# Fitting an antibody to the surface of a DUF4296 protein

The surface this antibody covers is a short, exposed loop with helices on either side and another helical face nearby. It belongs to a DUF4296 domain-containing protein from Mucilaginibacter lappiensis, and it mixes charged side chains with nonpolar patches. The binder is an Fv, a pair of heavy and light variable domains. All structures here come from a model, and the effects on binding are predicted from those interfaces rather than measured.

Target sequence: MKNSYSLFTFLILFITSSCHSHNTANVDITEKLRSSPTFNKYLELNIHLANGLKNGTYNYAHLNKTDIRDHNADFVDKLPADQLYTIYASAGMTNTKDYIDTQISLNKYYEQLMKEYPELLGLSIKDRVKLFKKVRILEKNK

Starting Fv: VH: EVKLEESGGGLVQPGGSMKLSCAASGFTFSDFAMDWVRQSPEKGLEWVAEIRSARRNYAIHYAESVKGRFTVSRDDSKSSVYLQMNSLRAEDTGIYYCSGIGFYYWGQGTLVTVSA VL: QVVLTQSPGIMSASPGEKVTITCSASSSVYLLYWFQQKPGTSPKLWIYSASNLISGVPARFRGSGSGTSYSLTISRMEAEDAATYYCQQYSSRFYTFGGGTKLEIK

A model of the two together, with the target as the first chain:
């Protein structure tokens, strides 16, 4: 299964170190995100999704799944939820409602994060993913 | 009730430019990809362009026939999607629809005529 | 790029007659949709993912098929079913439409 990794995989790769290390007026965006209920929920949902893919809760077995290679978030913004439930279940996915509902919730929390922390929009996508990964690692080591 | 309303069509000379708009209401516009589809007697329905949601980083895809000449964009604050058409050709003549939510909803279409 | 070939291009049917319209793909497709269009109106999504009727579509309609071969069937033709029907597929980030089948009432 290739290109099966979703927005979760894409989003865990960024780090924001050294941008404005001597700026005394700024609050570190890393620390803002660590204390953000919105980010914590976003992270929780990403971990839930990744675990379900890893442990087979969202099972694609026996589907000849070039058709399902895009079972990541590719269709979540393209189709209404009821079609998504039907299409993915017909392709042989297990626990389809939980998968789709988790993806829809991830969209909402991501949009809310960009609204609450507009400085994130100033980062490249690569840097944004590095930052989220950094914060995730810091939260795991608490 | 979901509504999509296209505007901006009309008569234009070959080589000219035109910008189409589509105003959306009745759904959370920012959650969904939007598409442009055109229709002519010669070619029937032809997909033109897609622009994805913010979560998909506003990724854009074009039909090969329009790539390099057309630019799709969106403004989520206005619930609107746009199609900038440059270097227009006679074969671009047709009714242009915006469509969303898996092609479940379509506007009424706006006529573009490219003629000398 | 996937080419969709619809057959027939045009046909007539009497009220009560069974109608079958086909859509053949040049390679296997993932999402196959059907649209109905009446003159002077926008296309309407009619069937999604080969066989699922959109809400409000009469039960006399049926979609079937997989891989490269798909069909739309009307079990008993009615005058309101006269329209042009298009199949559509999505693959590799591109959509393509079939050429359409114009269905007329006799």
């Amino acid at each position: 299964m290739k290109n099966s990794y979703s927005l979760f995989t894409f989003l865990i790769l960024f780090i924001t170190s050294s941008c404005h290390s001597h700026n005394t007026a700024n609050v570190d965006i890393t620390e803002k995100l660590r204390s953000s209920p919105t980010f914590n929920k976003y992270l929780e949902l990403n971990i839930h999704l990744a675990n379900g893919l890893k442990n087979g809760t969202y099972n694609y077995a026996h589907l000849n799944k070039t058709d399902i290679r895009d079972h990541n978030a590719d269709f979540v913004d393209k189709l209404p939820a009821d079609q998504l439930y039907t299409i993915y279940a017909s392709a042989g996915m297990t626990n389809t409602k939980d998968y789709i509902d988790t993806q829809i919730s991830l969209n909402k929390y991501y949009e809310q994060l960009m609204k609450e922390y507009p400085e994130l929009l100033g980062l490249s996508i690569k840097d944004r993913v590095k930052l989220f990964k950094k914060v995730r690692i810091l939260e795991k080591n608490k | 009730e979901v509504k999509l309303e296209e505007s901006g069509g009309g008569l234009v000379q070959p080589g000219g430019s035109m910008k189409l708009s589509c105003a959306a209401s009745g759904f959370t516009f920012s959650d969904f990809a939007m598409d442009w589809v055109r229709q002519s007697p010669e070619k029937g329905l032809e997909w033109v362009a897609e622009i994805r949601s913010a979560r998909r980083n506003y990724a854009i895809h074009y039909a090969e026939s329009v790539k390099g000449r057309f630019t799709v964009s969106r403004d989520d604050s206005k619930s609107s999607v746009y199609l900038q058409m440059n270097s227009l050709r006679a074969e671009d003549t047709g009714i242009y629809y915006c469509s969303g939510i898996g092609f479940y909803y379509w506007g009424q279409g706006t006529l573009v005529t490219v003629s000398a | 790029q996937v080419v969709l070939t619809q057959s027939p291009g045009i046909m007539s049917a009497s009220p009560g007659e069974k109608v079958t319209i086909t859509c053949s793909a040049s390679s296997s497709v993932y999402l196959l949709y059907w649209f109905q269009q009446k003159p002077g109106t926008s296309p309407k999504l009619w069937i999604y993912s080969a066989s699922n009727l959109i809400s409000g579509v009469p039960a006399r309609f049926r979609g079937s098929g997989s891989g490269t071969s798909y069909s739309l069937t009307i079990s008993r033709m009615e005058a309101e079913d006269a329209a042009t029907y298009y199949c559509q597929q999505y693959s590799s980030r591109f959509y393509t439409f079939g050429g359409g089948t114009k269905l007329e009432i006799k």

Numbering runs sequentially along each chain, without an antibody numbering scheme. Antibody residues are labeled heavy or light, and unlabeled residues belong to the target. The target's loop runs from Asp77 to Pro80, with Asp74 and Phe75 in the helix before it and Gln83 and Ile87 in the helix after. Each mutant is built on the current lead, the best design so far, and compared with it.

## The heavy chain along the Asp77 loop

Heavy F32Y ranks about level with the starting design. Heavy Phe32, in CDR-H1, only grazes Asp77 and Leu79. Tyrosine keeps the ring, adds a hydroxyl and rests against Asp77, while heavy Tyr104 picks up contact with Pro80. These additions bring no clear benefit, and the substitution is not kept.

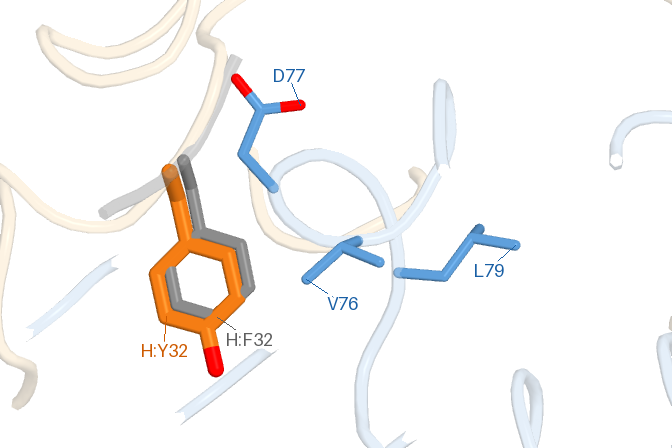
Heavy F32Y near Asp77 and Leu79, with the old side chain in gray, the new one in orange and the target's residues in blue. Throughout, dashed lines are the polar contacts of just the one model drawn; the text goes by what most predictions agree on, which may be fewer bonds.

The mutant heavy F32Y/heavy R52G/light S92D is far less likely to bind, by the model. It cannot be placed on the target with confidence, so only the old contacts can guide us. Heavy Arg52, in CDR-H2, forms a salt bridge with Asp77 and a hydrogen bond to the backbone of Asp74, and glycine has no side chain to do either. Light Ser92 has no consistent contact at this stage. Since heavy F32Y is harmless alone, the lost arginine is the natural suspect, though the added aspartate may also suit this acidic area poorly.

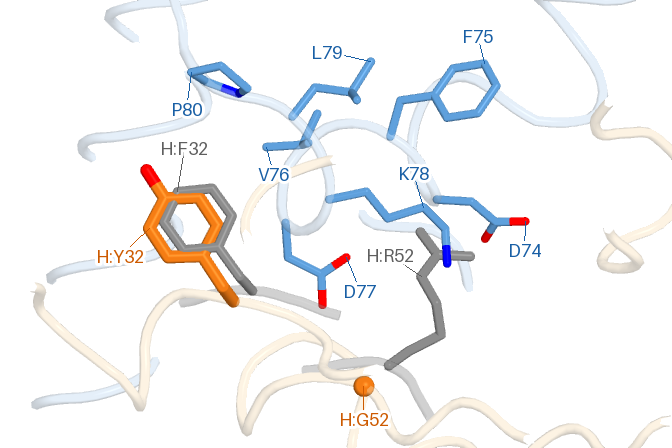
Heavy R52G and heavy F32Y beside the target's stretch from Asp74 to Pro80.

On its own, heavy G102D ranks far lower, and the model settles on no reliable arrangement. Heavy Gly102, in CDR-H3, hydrogen bonds to Lys78 backbone to backbone. An aspartate might seem a good partner for a lysine, but this contact depends on the main chains coming close. A side chain probably crowds that approach or changes the shape of the turn.

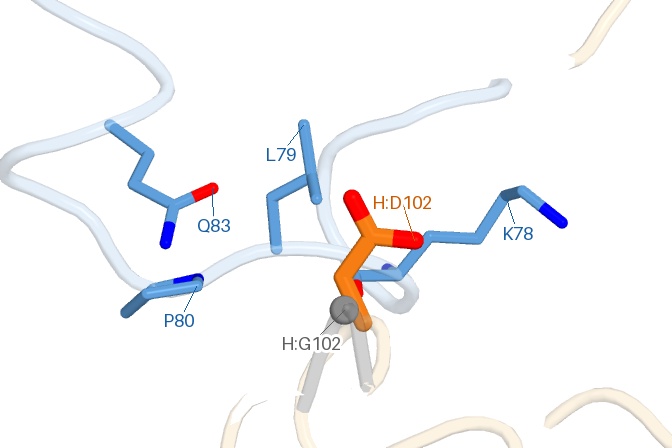
Heavy G102D, laid onto the earlier design's pose, next to Lys78, Leu79, Pro80 and Gln83.

## The light chain around Phe75 and Lys78, and the CDR-H2 rim

Heavy R55V/light Y90L/light Y95T ranks higher and becomes the current lead. Heavy Arg55 lies along Leu106, Asn107 and Tyr110 and hydrogen bonds to Asn107, whereas the compact valine simply sits against Asn107 and Tyr110. In CDR-L3, light Tyr90 gives up its packing with Phe75 and Lys78, and light Tyr95 its hydrogen bond to Lys78. The backbone of light Ser91 now bonds to that lysine instead.

Smaller side chains may let the antibody seat differently, but the mostly lost contacts do not explain the gain, and no single substitution can take the credit.

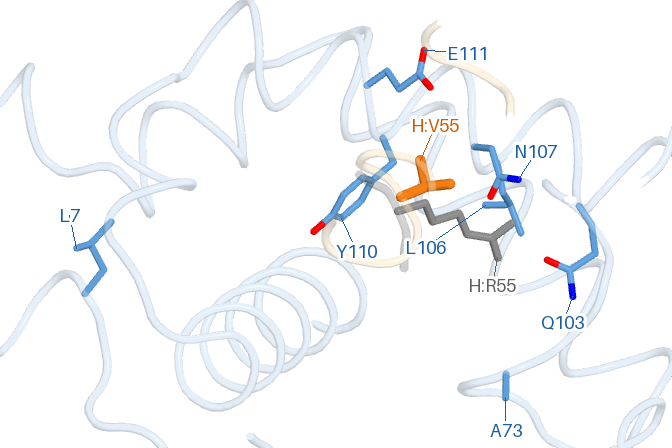
Heavy R55V facing the target helix that carries Leu106, Asn107 and Tyr110.

With light L31G, the design is less likely to bind, by the model. Light Leu31, in CDR-L1, spans Phe75 and Ile87, a nonpolar patch formed by the helices flanking the loop. Glycine cannot reach either. Light Leu90 gains contact with Phe75, but that apparently does not make up for uncovering the patch.

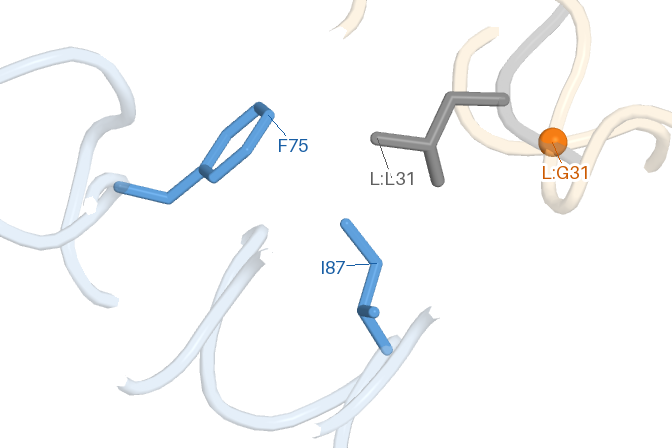
Light L31G opposite Phe75 and Ile87.

## The polar contacts from Asp74 to Gln83

Heavy R52Q/heavy G102W/light S91D ranks far below the current lead. No dependable complex emerges. Glutamine lacks the charge with which heavy Arg52 now pairs with both Asp74 and Asp77, and tryptophan puts great bulk where heavy Gly102 meets the backbone of Lys78. Light Ser91 holds Lys78 through its own backbone, so an aspartate there need not add anything. The result fits the earlier trouble at heavy 102 without isolating it.

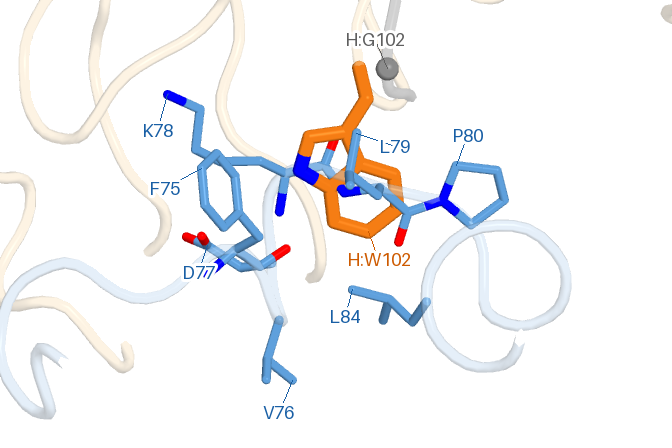
Heavy G102W, laid onto the earlier design's pose, with the target's Phe75 to Pro80 and Leu84.

For heavy S30D/heavy S53Y/light Y33L, the ranking also falls steeply. The predicted placement is too uncertain to read new contacts from. In the lead, heavy Ser53 sits tight against Asp77, bonding through both backbone and side chain, where a tyrosine may not fit. Leucine cannot reproduce the hydrogen bond from light Tyr33 to Gln83, and heavy Asp30 would bring negative charge near Glu111. Any of these could contribute.

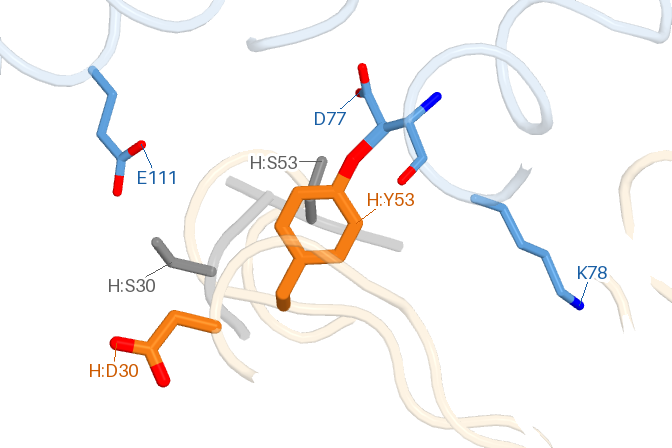
Heavy S53Y and heavy S30D with Asp77, Lys78 and Glu111.

By the model, heavy D31N/heavy E50M/heavy R52N is much less likely to bind. Each substitution neutralizes a residue that makes a salt bridge in the lead: heavy Asp31 with Lys108, heavy Glu50 with Lys78, and heavy Arg52 with Asp74 and Asp77. The replacements only brush the target, and heavy Ala33 and heavy Ser53 lose contacts with Asp77 too.

Heavy Arg56 reaches over to Asp77, and the like charges of heavy Asp31 and Glu111 no longer meet, but neither change rescues the mutant. This surface appears to want complementary charges.

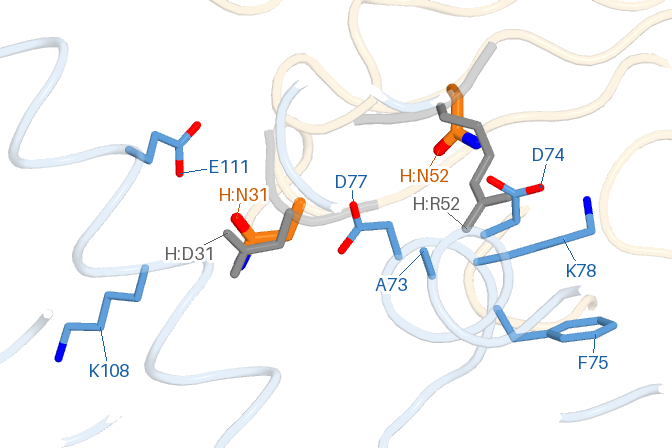
Heavy R52N and heavy D31N with Asp74, Asp77, Lys78, Lys108 and Glu111.

## The CDR3 loops at Pro80 and Leu79

Heavy I101V is more likely to bind, by the model, and takes over as the current lead. Valine is one carbon shorter than isoleucine and still rests on Pro80. The new contacts appear on the other chain, where light Ser92 hydrogen bonds to His71 and settles against His71 and Asp74. A plausible reading is that less bulk at Pro80 lets the whole Fv sit a little differently.

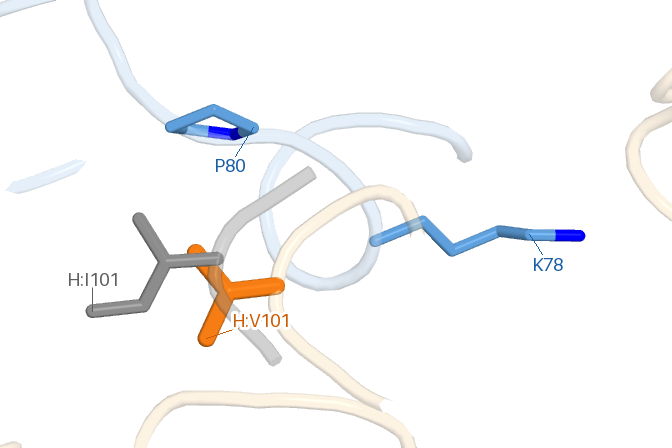
Heavy I101V beside Pro80 and Lys78.

Light L90Y, which restores the starting residue, ranks lower. Locally it looks attractive: light Leu90 hardly reaches Leu79, while tyrosine lies against Lys78 and Leu79 and hydrogen bonds to the backbone of Lys78. However, light Ser92 loses its hold on His71 and Asp74 and moves to Ala73. In this setting the larger ring may cost its neighbors more than it gains, and light Leu90 stays.

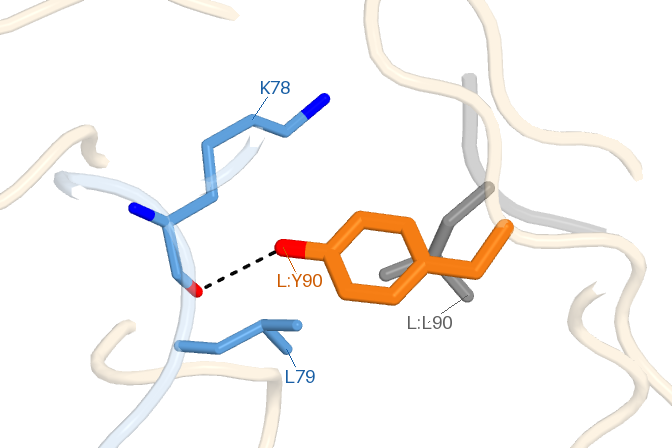
Light L90Y next to Lys78 and Leu79.

## The edges of the site, from Asp67 to Ile125

The model rates heavy N57M as less likely to bind. Both asparagine and methionine touch Ile125, so the more hydrophobic side chain finds no new partner. Meanwhile, heavy Asp31 loses its salt bridge with Lys108, and heavy Val55 its contact with Glu111. The longer side chain may nudge the heavy chain off that helix.

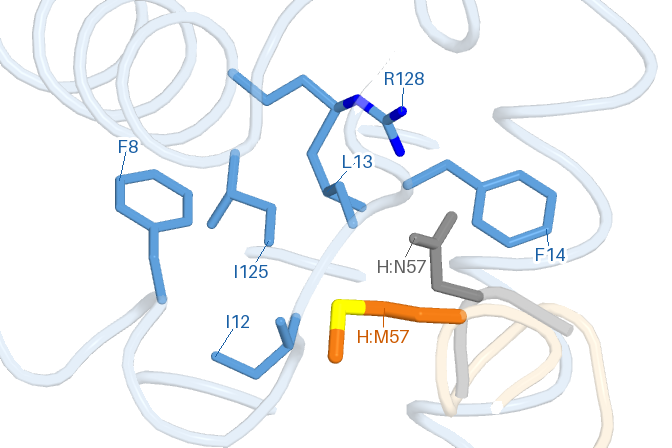
Heavy N57M near Ile125 and Arg128.

Heavy A33Y/light Y30I/light S92T ranks below the current lead. Heavy Tyr33 lies against Asp77 and Lys78, but the alanine's backbone hydrogen bond with Asp77 is gone. Light Ile30 touches Asp67 and Ile68, without the tyrosine's bonds to the backbone of Ile87 and Ala91. Light Thr92 keeps the serine's packing but not its hydrogen bonds to Asp67 and His71, and heavy Val55 leaves Glu111. Trading hydrogen bonds for packing may be the problem, though the individual costs are unknown.

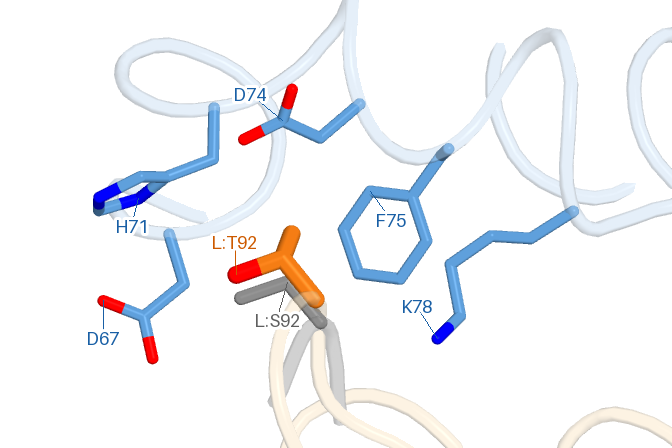
Light S92T among Asp67, His71, Asp74, Phe75 and Lys78.

Heavy A54V/light Y30V/light L90Y ranks higher, and all three substitutions pass into the current lead. Heavy Ala54 only skims Tyr110, whereas valine reaches Glu111 and Met114, adding nonpolar contact along that helix. Heavy Val55 also gains contact with Asp77. Light Val30 gives up the tyrosine's hydrogen bonds and lies against Asp67 and Phe75. Light Tyr90 again engages Lys78 and Leu79, and light Ser92 again loses its bond to His71.

Light L90Y lowers the ranking alone, so either the valines outweigh its cost or they create a setting that suits it. Evidently the His71 bond and those of light Tyr30 can be spared.

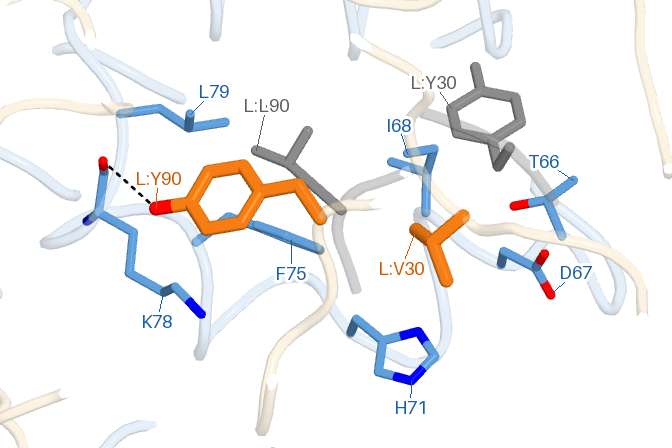
Light Y30V and light L90Y with Asp67, Ile68, Phe75, Lys78 and Leu79.

## The Ile87 helix and the tip of CDR-H2

Light Y33H/light S49V/light Y90I leaves the ranking essentially unchanged and is not adopted. Light His33 preserves the hydrogen bond to Gln83, and light Val49 extends the serine's contact with Ile87 to Gln83 and Thr86. Heavy Gly102 gains a bond to Gln83, and heavy Tyr104 reaches Pro80 and Asp82. Against that, light Ile90 makes only glancing contact, light Leu31 leaves Phe75, and light Tyr48 leaves Thr86. Gains and losses seem to cancel.

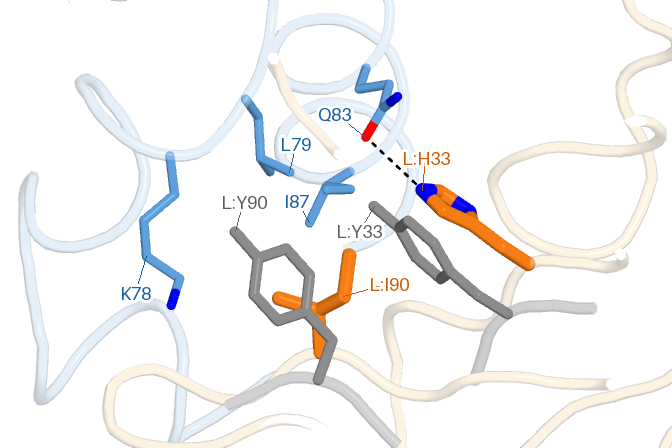
Light Y90I and light Y33H with Lys78, Leu79, Gln83 and Ile87.

Heavy V55L/heavy R56N/light L31Y is far less likely to bind, by the model. Heavy Leu55 trades Tyr110 for Glu111, and light Tyr31 still covers Phe75 and Ile87. The clearest loss is the salt bridge from heavy Arg56 to Asp74, which the short, neutral asparagine cannot make. That is a likely cause, although the extra bulk at the other positions may matter as well.

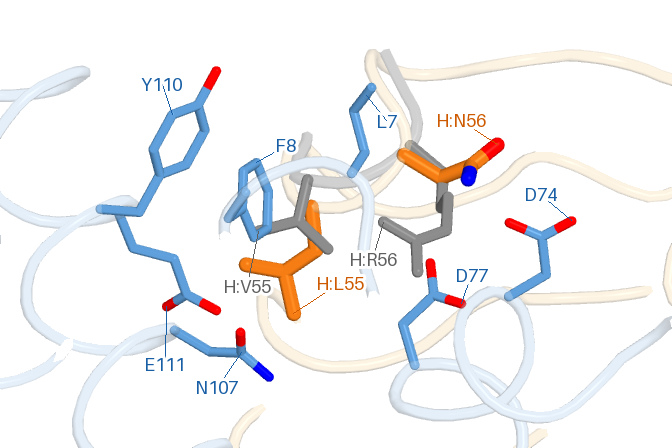
Heavy V55L and heavy R56N with Asp74, Asp77, Asn107, Tyr110 and Glu111.

## What this target wants

The best design overall is the lead produced by heavy A54V/light Y30V/light L90Y. It ranks far higher than the start, and its modeled interface is confident. With light 90 back at tyrosine, the net changes are heavy A54V/R55V/I101V and light Y30V/Y95T.

Final Fv: VH: EVKLEESGGGLVQPGGSMKLSCAASGFTFSDFAMDWVRQSPEKGLEWVAEIRSVVRNYAIHYAESVKGRFTVSRDDSKSSVYLQMNSLRAEDTGIYYCSGVGFYYWGQGTLVTVSA VL: QVVLTQSPGIMSASPGEKVTITCSASSSVVLLYWFQQKPGTSPKLWIYSASNLISGVPARFRGSGSGTSYSLTISRMEAEDAATYYCQQYSSRFTTFGGGTKLEIK

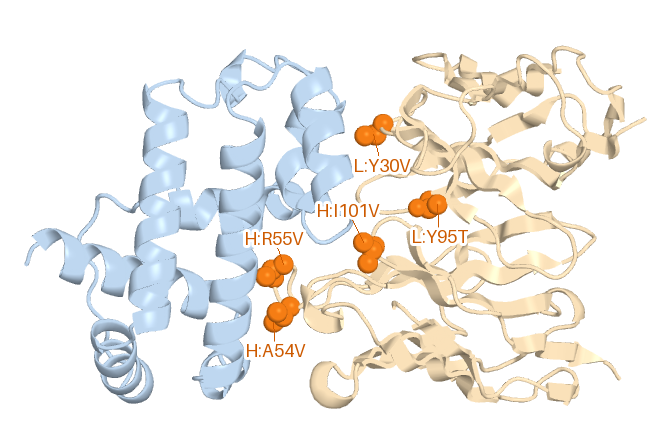
The whole final complex, with the target in pale blue, the binder in pale orange and the side chains that differ from the start as orange spheres.

The predictions favor a charged core: arginines at heavy 52 and 56 for Asp77 and Asp74, glutamate at heavy 50 for Lys78, and aspartate at heavy 31 for Lys108. They also favor small residues where the antibody meets the target's loop, namely heavy Ala33, heavy Ser53 and heavy Gly102. Of these positions, only heavy 102 is tested alone.

Around that core, the model prefers modest nonpolar side chains, with leucine at light 31 over Phe75 and Ile87 and valine at heavy 101 on Pro80. Valines at heavy 54, heavy 55 and light 30 do well in combination. Light 33 appears to want a hydrogen bonding partner for Gln83, while the choice at light 90 has to be judged with the substitutions around it.

The changes to avoid, on these predictions, are neutralizing the salt bridges, crowding the backbone of Asp77 and Lys78, uncovering the Phe75 and Ile87 patch, and lengthening heavy Asn57 to methionine.